User: A phenylalanine on a β-strand lies at the centre of a site on the threonine/serine exporter family protein of Enterocloster aldenensis. What does a nanobody need to fit there?

Target: MEVSRYLDLFVDIGQAMLEAGAGIHRVEDTIYRLCGAYGLGRADIFAIRSLILVTIREDTGKSYTDSRRIYGIGTNMARLEELNALSRYICRERPEAAEIDSEKGRMRGEEDEGKI

Starting nanobody: EVQLVESGGGLVQPGGSLRLSCAASGSLSSFNAVAWYRQAPGKGRELVAGILKSGATAYADSVKGRFTISRDNAKNTLYLQMNSLRPEDTAVYYCAFRRTVYGEGITTDYWGQGTLVTVSS

Computed backbone of the complex, before any changes:
Amino acid sequence: MEVSRYLDLFVDIGQAMLEAGAGIHRVEDTIYRLCGAYGLGRADIFAIRSLILVTIREDTGKSYTDSRRIYGIGTNMARLEELNALSRYICRERPEAAEIDSEKGRMRGEEDEGKI
Amino acid sequence: EVQLVESGGGLVQPGGSLRLSCAASGSLSSFNAVAWYRQAPGKGRELVAGILKSGATAYADSVKGRFTISRDNAKNTLYLQMNSLRPEDTAVYYCAFRRTVYGEGITTDYWGQGTLVTVSS
Repeated sequence: MEVSRYLDLFVDIGQAMLEAGAGIHRVEDTIYRLCGAYGLGRADIFAIRSLILVTIREDTGKSYTDSRRIYGIGTNMARLEELNALSRYICRERPEAAEIDSEKGRMRGEEDEGKI
Repeated sequence: EVQLVESGGGLVQPGGSLRLSCAASGSLSSFNAVAWYRQAPGKGRELVAGILKSGATAYADSVKGRFTISRDNAKNTLYLQMNSLRPEDTAVYYCAFRRTVYGEGITTDYWGQGTLVTVSS
């Protein structure tokens, strides 16, 4: 399992939630639950309005750290609902990283244009 | 109740150094993250540096390479070593300790009273 790849995807979700206006505790809890669902190891998470910092420690003793600067926070309830639903789906079904990447792409609001 | 006391602030010339300390009445190991913030006159409070329970750190871009955050769990003390100080580093510096109960949705921040750092010639 590529711990760093999954961590990156989960912090992307947390970042998107924070940018959409989620409360800090919800962002930290979501990342924690996603990491737990995939057995990534012990997670320590620090989120504030300007930063997300996460460390995973594997049973092997190896550590992974991801840090994201947050430059803007808005309010987008529809997107927040989609991200919450995505996180619950991921925790329940535990899809492969490629599927998680695909779901993030779809959430960018692309429509079925068919004409291009 | 957790009490936090900052110290080490003062007046220093540009290019100088200071070390800030933040002593806690409780065990540092009970906090998920600890951090230094600062607030310059007329500005909002901003993160300077944070350190996780794991030891992982993050720094504001404006201080990276000049400031070092560290913690001493045995002494229940958080430190900020500030080198190559500039006039724009002038601010009241606050320590903050965060306790999070993951899965419960509980996050509590504890704040010190602040210590003034003035960098001027």

Reply: The structures and binding effects here are plausible, but all are computed rather than measured. Each nanobody mutant is compared with the reference, the best design so far.

User: Binder Leu52, in CDR2, rests against target Asp44, Phe46, Leu53 and Val54. What does Leu52 to Thr do?

Reply: It is predicted to impair binding severely, and no reliable pose emerges. Threonine is probably too short and polar for this largely hydrophobic patch.

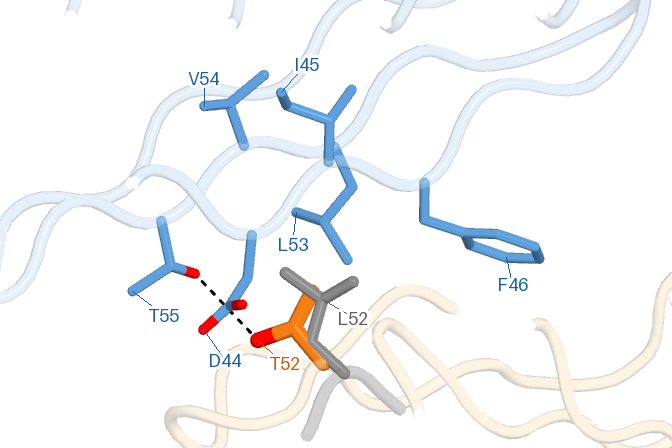
Leu52 to Thr is shown near target Phe46 and Leu53, with the old side chain gray, the new one orange and target residues blue. Here and below, any dashes link polar atoms that lie close in one sampled model; the text counts only contacts that most of the models share.

User: What about Val34 to His with Thr107 to Tyr? Val34 has no lasting target contact, and Thr107 grazes target His25 and Glu28.

Reply: This mutant outperforms in silico and becomes the reference. His34 still makes no steady contact, while Tyr107 lies against target Ile24 and His25. The ring plausibly covers more of that helix, though neither substitution is tested alone.

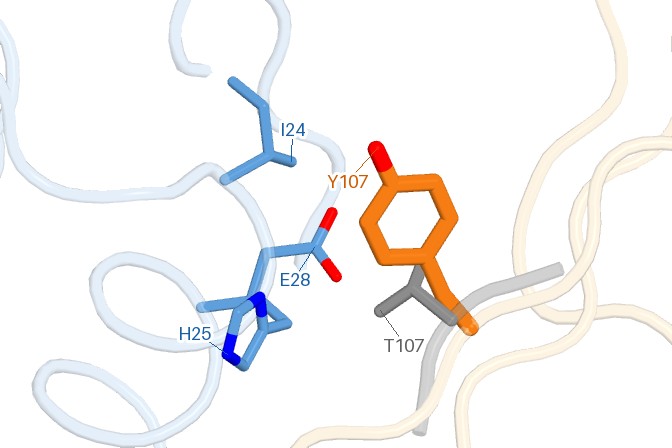
Thr107 to Tyr appears beside target Ile24, His25 and Glu28.

User: And Lys53 to Tyr with Gly103 to Tyr? Lys53 brushes target Asp44, and the Gly103 backbone hydrogen-bonds to target Asp29 and Arg33.

Reply: The modelled interaction gets much weaker. The pose shifts, placing Tyr53 on target Arg57 and Tyr103 against target Gly39, Gly41 and Asp59, while binder Arg98 loses target Phe46 and Ala47. The added bulk may not fit the original arrangement.

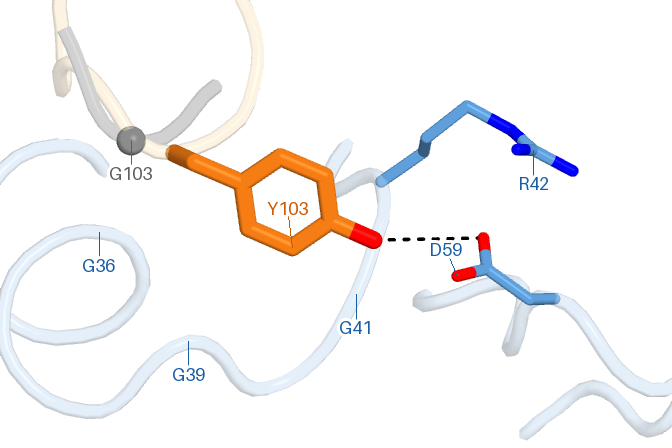
Gly103 to Tyr is shown near target Gly39, Gly41 and Asp59, with the old binder overlaid on the new pose.

User: How does Leu52 to His fare, on the patch around target Phe46 and Leu53?

Reply: It underperforms badly in silico, with no dependable placement. Both polar replacements behave alike despite their different sizes, suggesting a need for hydrophobic packing.

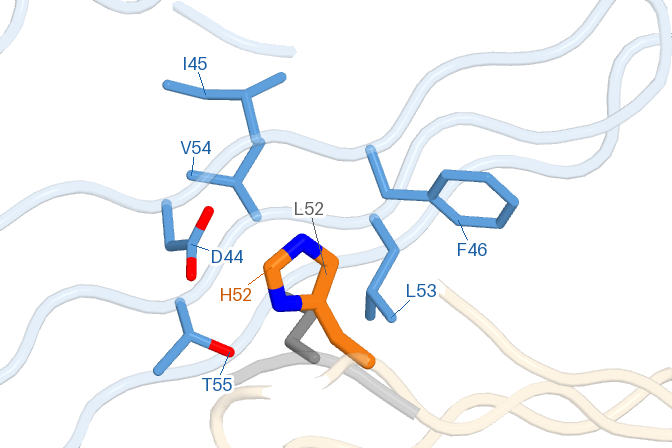
Leu52 to His is drawn with target Asp44, Phe46, Leu53 and Val54.

User: Binder Ala56 sits against target Thr65. What follows from Ala56 to Gly?

Reply: The substitution is predicted to improve binding and is carried forward. Gly56 only skims the target, but binder Ser54 gains hydrogen bonds to target Asp44 and Leu52 reaches target Ile45, although Thr100 loses its bond to target Glu28. Glycine's flexibility may let CDR2 settle against the strands.

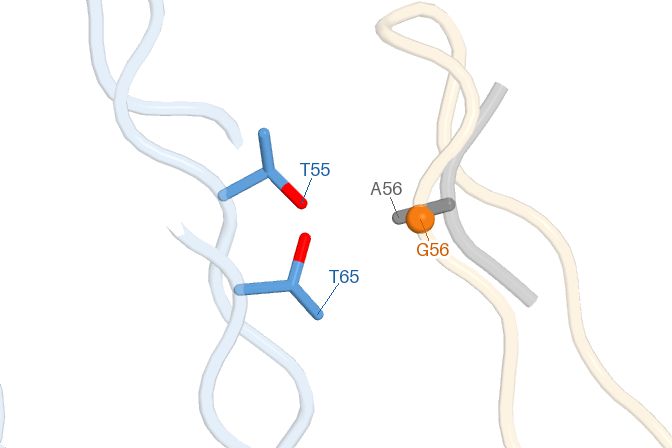
Ala56 to Gly appears beside target Thr55 and Thr65.

User: What about Ile106 to Asn, where the isoleucine has no stable target contact?

Reply: Predicted binding is essentially unchanged, so the reference stays. Asn106 just brushes target His25, suggesting a peripheral position.

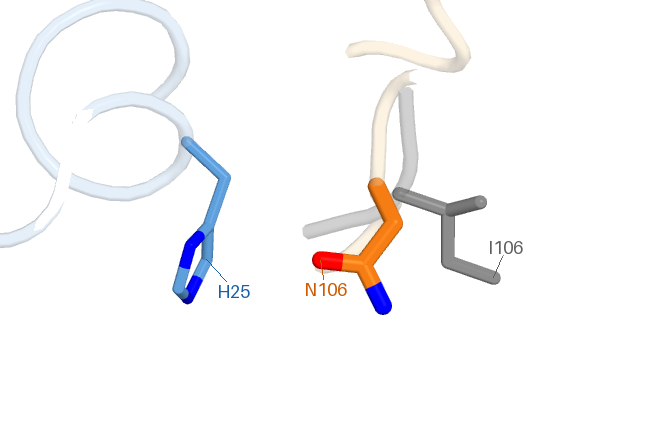
Ile106 to Asn is shown near target His25.

User: And Ala35 to Val with Gly56 to Pro? Ala35 grazes target Phe46, and Gly56 skims target Leu53, Thr55 and Thr65.

Reply: The modelled interaction gets weaker. Val35 meets target Phe46 and Pro56 meets both threonines, but binder Leu52 loses target Ile45 and Phe46, and Ser54 loses target Thr55. Proline's rigidity or valine's bulk may displace neighbouring residues.

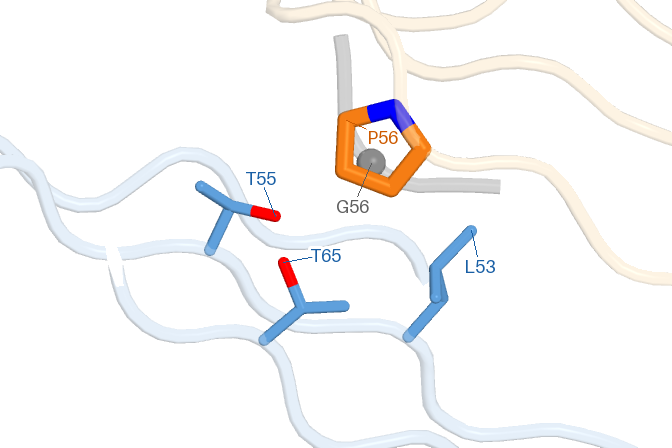
Gly56 to Pro is drawn with target Leu53, Thr55 and Thr65.

User: Binder Tyr59 lightly touches target Arg69. What does Tyr59 to Asp do?

Reply: It performs about the same in silico and is not kept. Despite its opposite charge, Asp59 forms no lasting contact with that arginine.

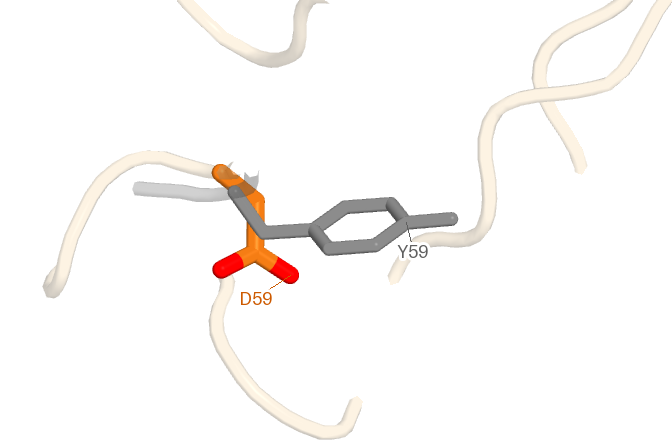
Tyr59 to Asp is shown with no target residue close enough to draw.

User: What about Arg98 to Phe with Tyr107 to Gln? Arg98 forms a salt bridge with target Glu28, lies on Phe46 and hydrogen-bonds to the Ala47 backbone. Binder Tyr107 covers target Ile24 and His25.

Reply: The pair is predicted to impair binding greatly, leaving no trustworthy pose. Phenylalanine cannot supply arginine's polar bonds, and glutamine lacks tyrosine's ring, so either loss could be responsible.

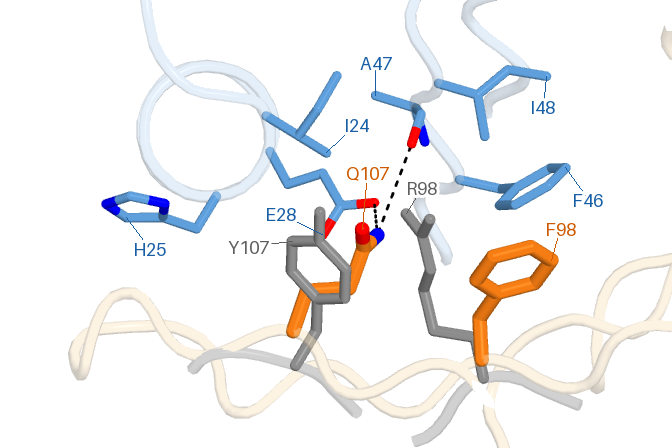
Arg98 to Phe and Tyr107 to Gln appear with target Ile24, His25, Glu28, Phe46 and Ala47.

User: Binder Glu104 grazes target Asp29. How does Glu104 to Tyr fare?

Reply: The modelled interaction holds roughly steady, and the reference stands. Tyr104 is equally marginal, so there is probably little charge repulsion to relieve.

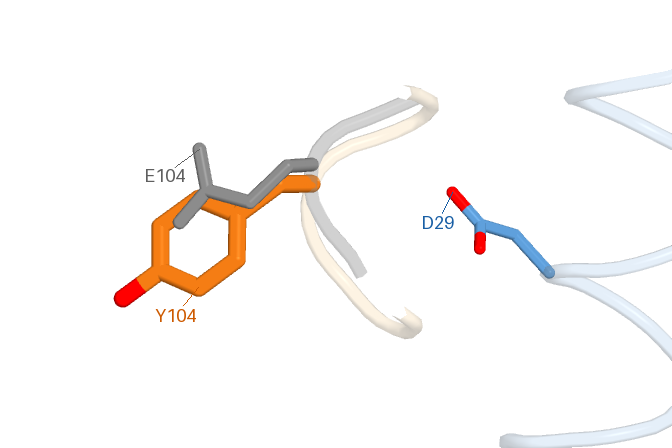
Glu104 to Tyr is shown near target Asp29.

User: And Gly56 to Ser with Gly103 to Thr? Gly56 skims the target's strands, while the Gly103 backbone bonds to target Asp29.

Reply: In silico, this mutant underperforms by a wide margin. Ser56 hydrogen-bonds to target Thr55 and Thr65, but binder Ser54 loses its bonds to target Asp44. Thr103 gives up target Asp29 and only brushes Tyr32. Either glycine may permit a backbone shape that side chains disturb.

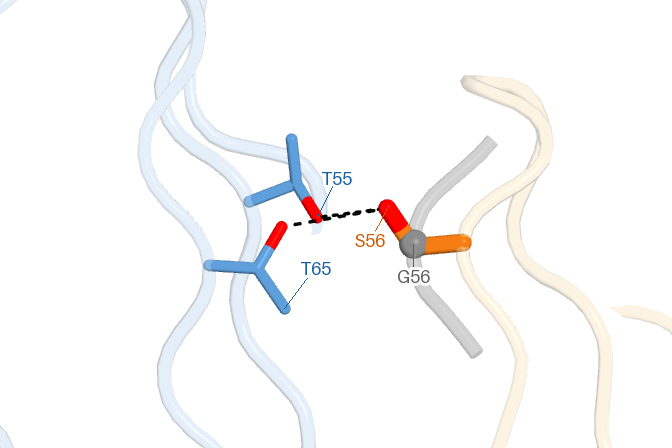
Gly56 to Ser is drawn with target Thr55 and Thr65.

User: Binder Tyr102 nestles against target Tyr32 and Ile45, hydrogen-bonding to the latter's backbone. What does Tyr102 to Ile do?

Reply: The modelled interaction gets far weaker. Ile102 keeps target Tyr32 but loses Ile45, and binder Tyr107 slips off target His25. Tyrosine's reach and hydroxyl seem necessary to bridge helix and strand.

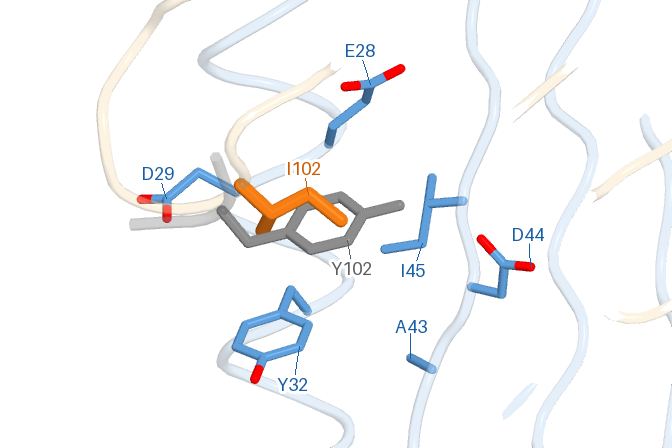
Tyr102 to Ile appears beside target Tyr32 and Ile45.

User: What about Ser54 to Leu? Ser54 touches target Thr55 and bonds to target Asp44 through both side chain and backbone.

Reply: It outperforms in silico and becomes the reference. Leu54 keeps the backbone bond and spreads over target Arg42, Ala43, Asp44, Thr55 and Arg57. The backbones of binder Lys53 and Gly56 gain bonds to target Asp44 and Thr55 respectively, though Leu52 loses target Ile45 and Phe46. Charged side chains also offer nonpolar carbon surface, and covering it probably helps offset the lost hydroxyl.

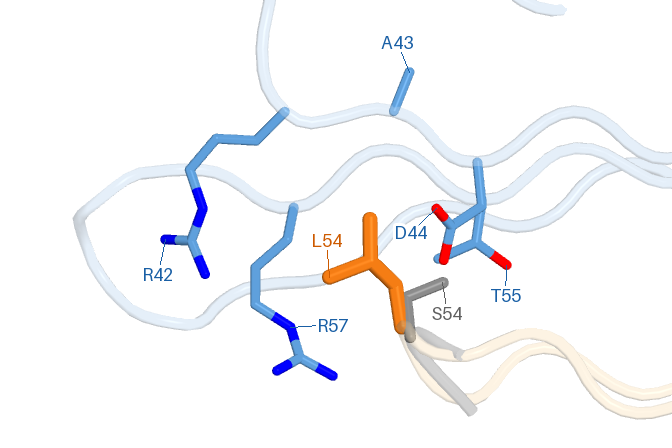
Ser54 to Leu is shown among target Arg42, Ala43, Asp44, Thr55 and Arg57.

User: And Asn32 to Arg with Thr100 to Trp? Binder Asn32 bonds to the backbone of target Ile45, and Thr100 grazes target Glu28.

Reply: Together they are predicted to impair binding sharply. Arg32 forms a salt bridge with target Asp44 but approaches the like-charged Arg42. Trp100 lies on target Tyr32 and Ile45, while binder Tyr102 loses Ile45 and Gly103 loses target Asp29. Repulsion, crowding or both could explain it.

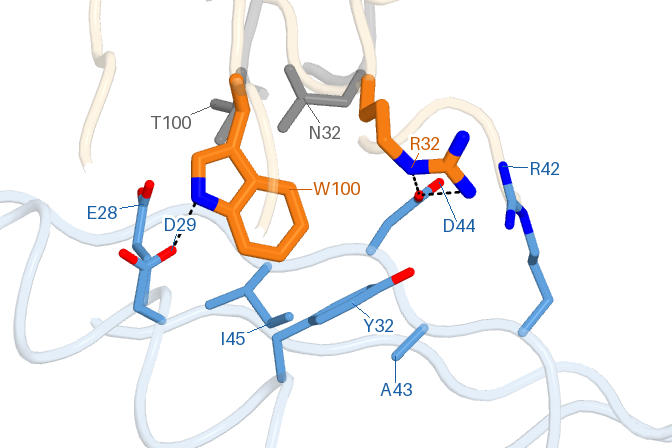
Thr100 to Trp and Asn32 to Arg appear with target Tyr32, Arg42, Asp44 and Ile45.

User: How about Leu52 to Ile with Arg98 to Lys? Leu52 now contacts target Asp44, Leu53, Val54 and Thr55, and Arg98 holds target Glu28, Phe46 and Ala47.

Reply: The mutant underperforms heavily in silico. Ile52 keeps those contacts and adds target Phe46, whereas Lys98 retains only the salt bridge. Binder Lys53 loses its bond to target Asp44 and nears Arg42, and binder Tyr107 loses target Ile24. Losing arginine's flat, hydrogen-bonding tip is a plausible cause, but isoleucine may contribute.

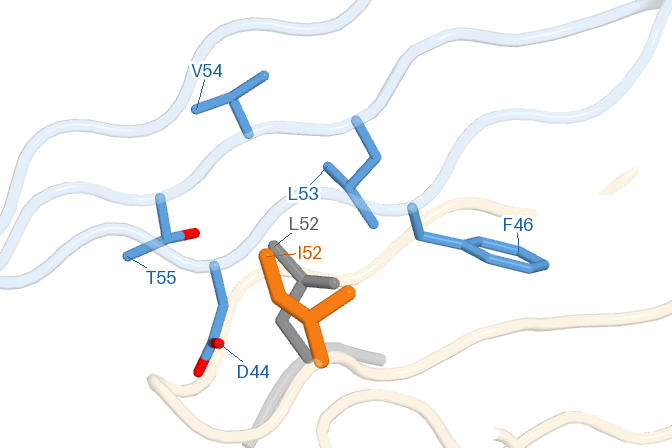
Leu52 to Ile is drawn with target Asp44, Phe46, Leu53, Val54 and Thr55.

User: Binder Thr57 lightly touches target Leu53 and Thr65. What does Thr57 to Gly do?

Reply: Predicted binding hardly moves, so threonine stays. Gly57 makes the same faint contacts, and the backbone bond to target Thr55 simply passes from binder Gly56 to Gly55.

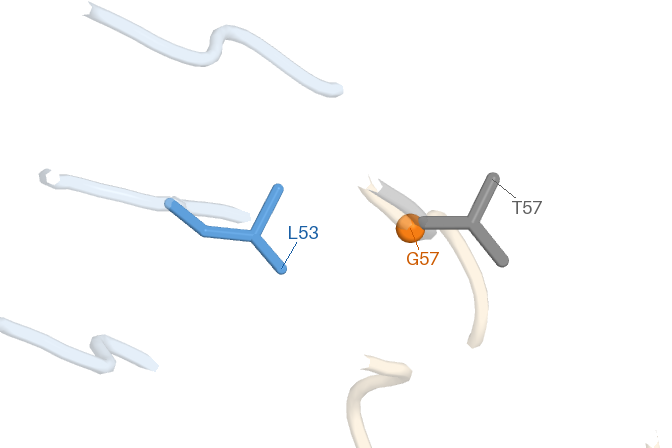
Thr57 to Gly is shown near target Leu53.

User: And Tyr102 to Ser with Gly103 to Tyr? Tyr102 spans target Tyr32, Asp44 and Ile45, and Gly103 bonds to target Asp29.

Reply: The modelled interaction gets much weaker. Ser102 has no steady contact, and Tyr103 lies on target Tyr32 and Arg33 without the Asp29 bond. A ring one position along apparently cannot replace the link to the strand.

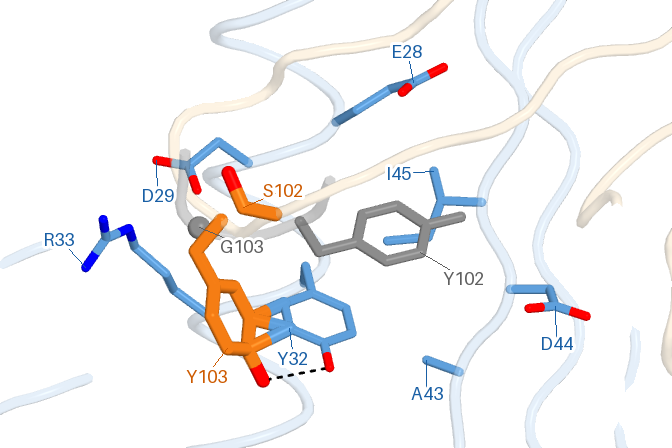
Tyr102 to Ser and Gly103 to Tyr appear with target Asp29, Tyr32, Arg33 and Ile45.

User: Which design is best overall?

Reply: The one carrying Val34 to His, Ser54 to Leu, Ala56 to Gly and Thr107 to Tyr. It far outperforms the start in silico, with a confidently predicted interface.

Final nanobody: EVQLVESGGGLVQPGGSLRLSCAASGSLSSFNAHAWYRQAPGKGRELVAGILKLGGTAYADSVKGRFTISRDNAKNTLYLQMNSLRPEDTAVYYCAFRRTVYGEGIYTDYWGQGTLVTVSS

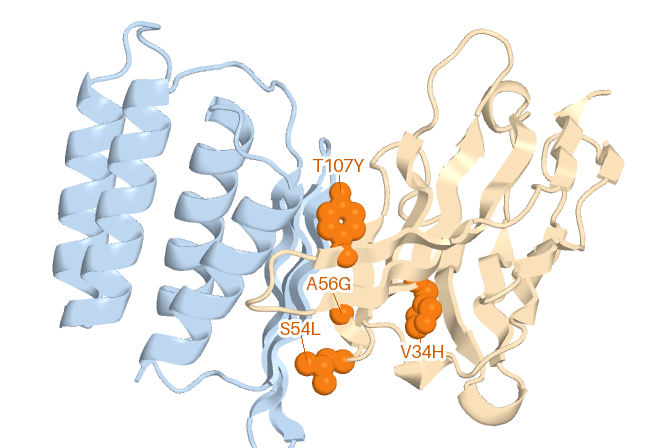
The final complex shows the target in pale blue and the binder in pale orange, with side chains that differ from the start as orange spheres.

User: What does this target want from a binder?

Reply: Along the target's strands, the predictions favor leucines at binder positions 52 and 54, glycine at 56, and CDR2 backbone bonds to target Asp44 and Thr55. In CDR3 they favor Tyr102 bridging target Tyr32 and Ile45. Arg98 linking target Glu28 to Phe46, Gly103 beside target Asp29, and Tyr107 on target Ile24 and His25 also look preferred, though that evidence comes from paired substitutions.

They disfavor polar residues at binder position 52, and combinations that add bulk at 100 or 103 or gain contacts at the expense of existing backbone hydrogen bonds.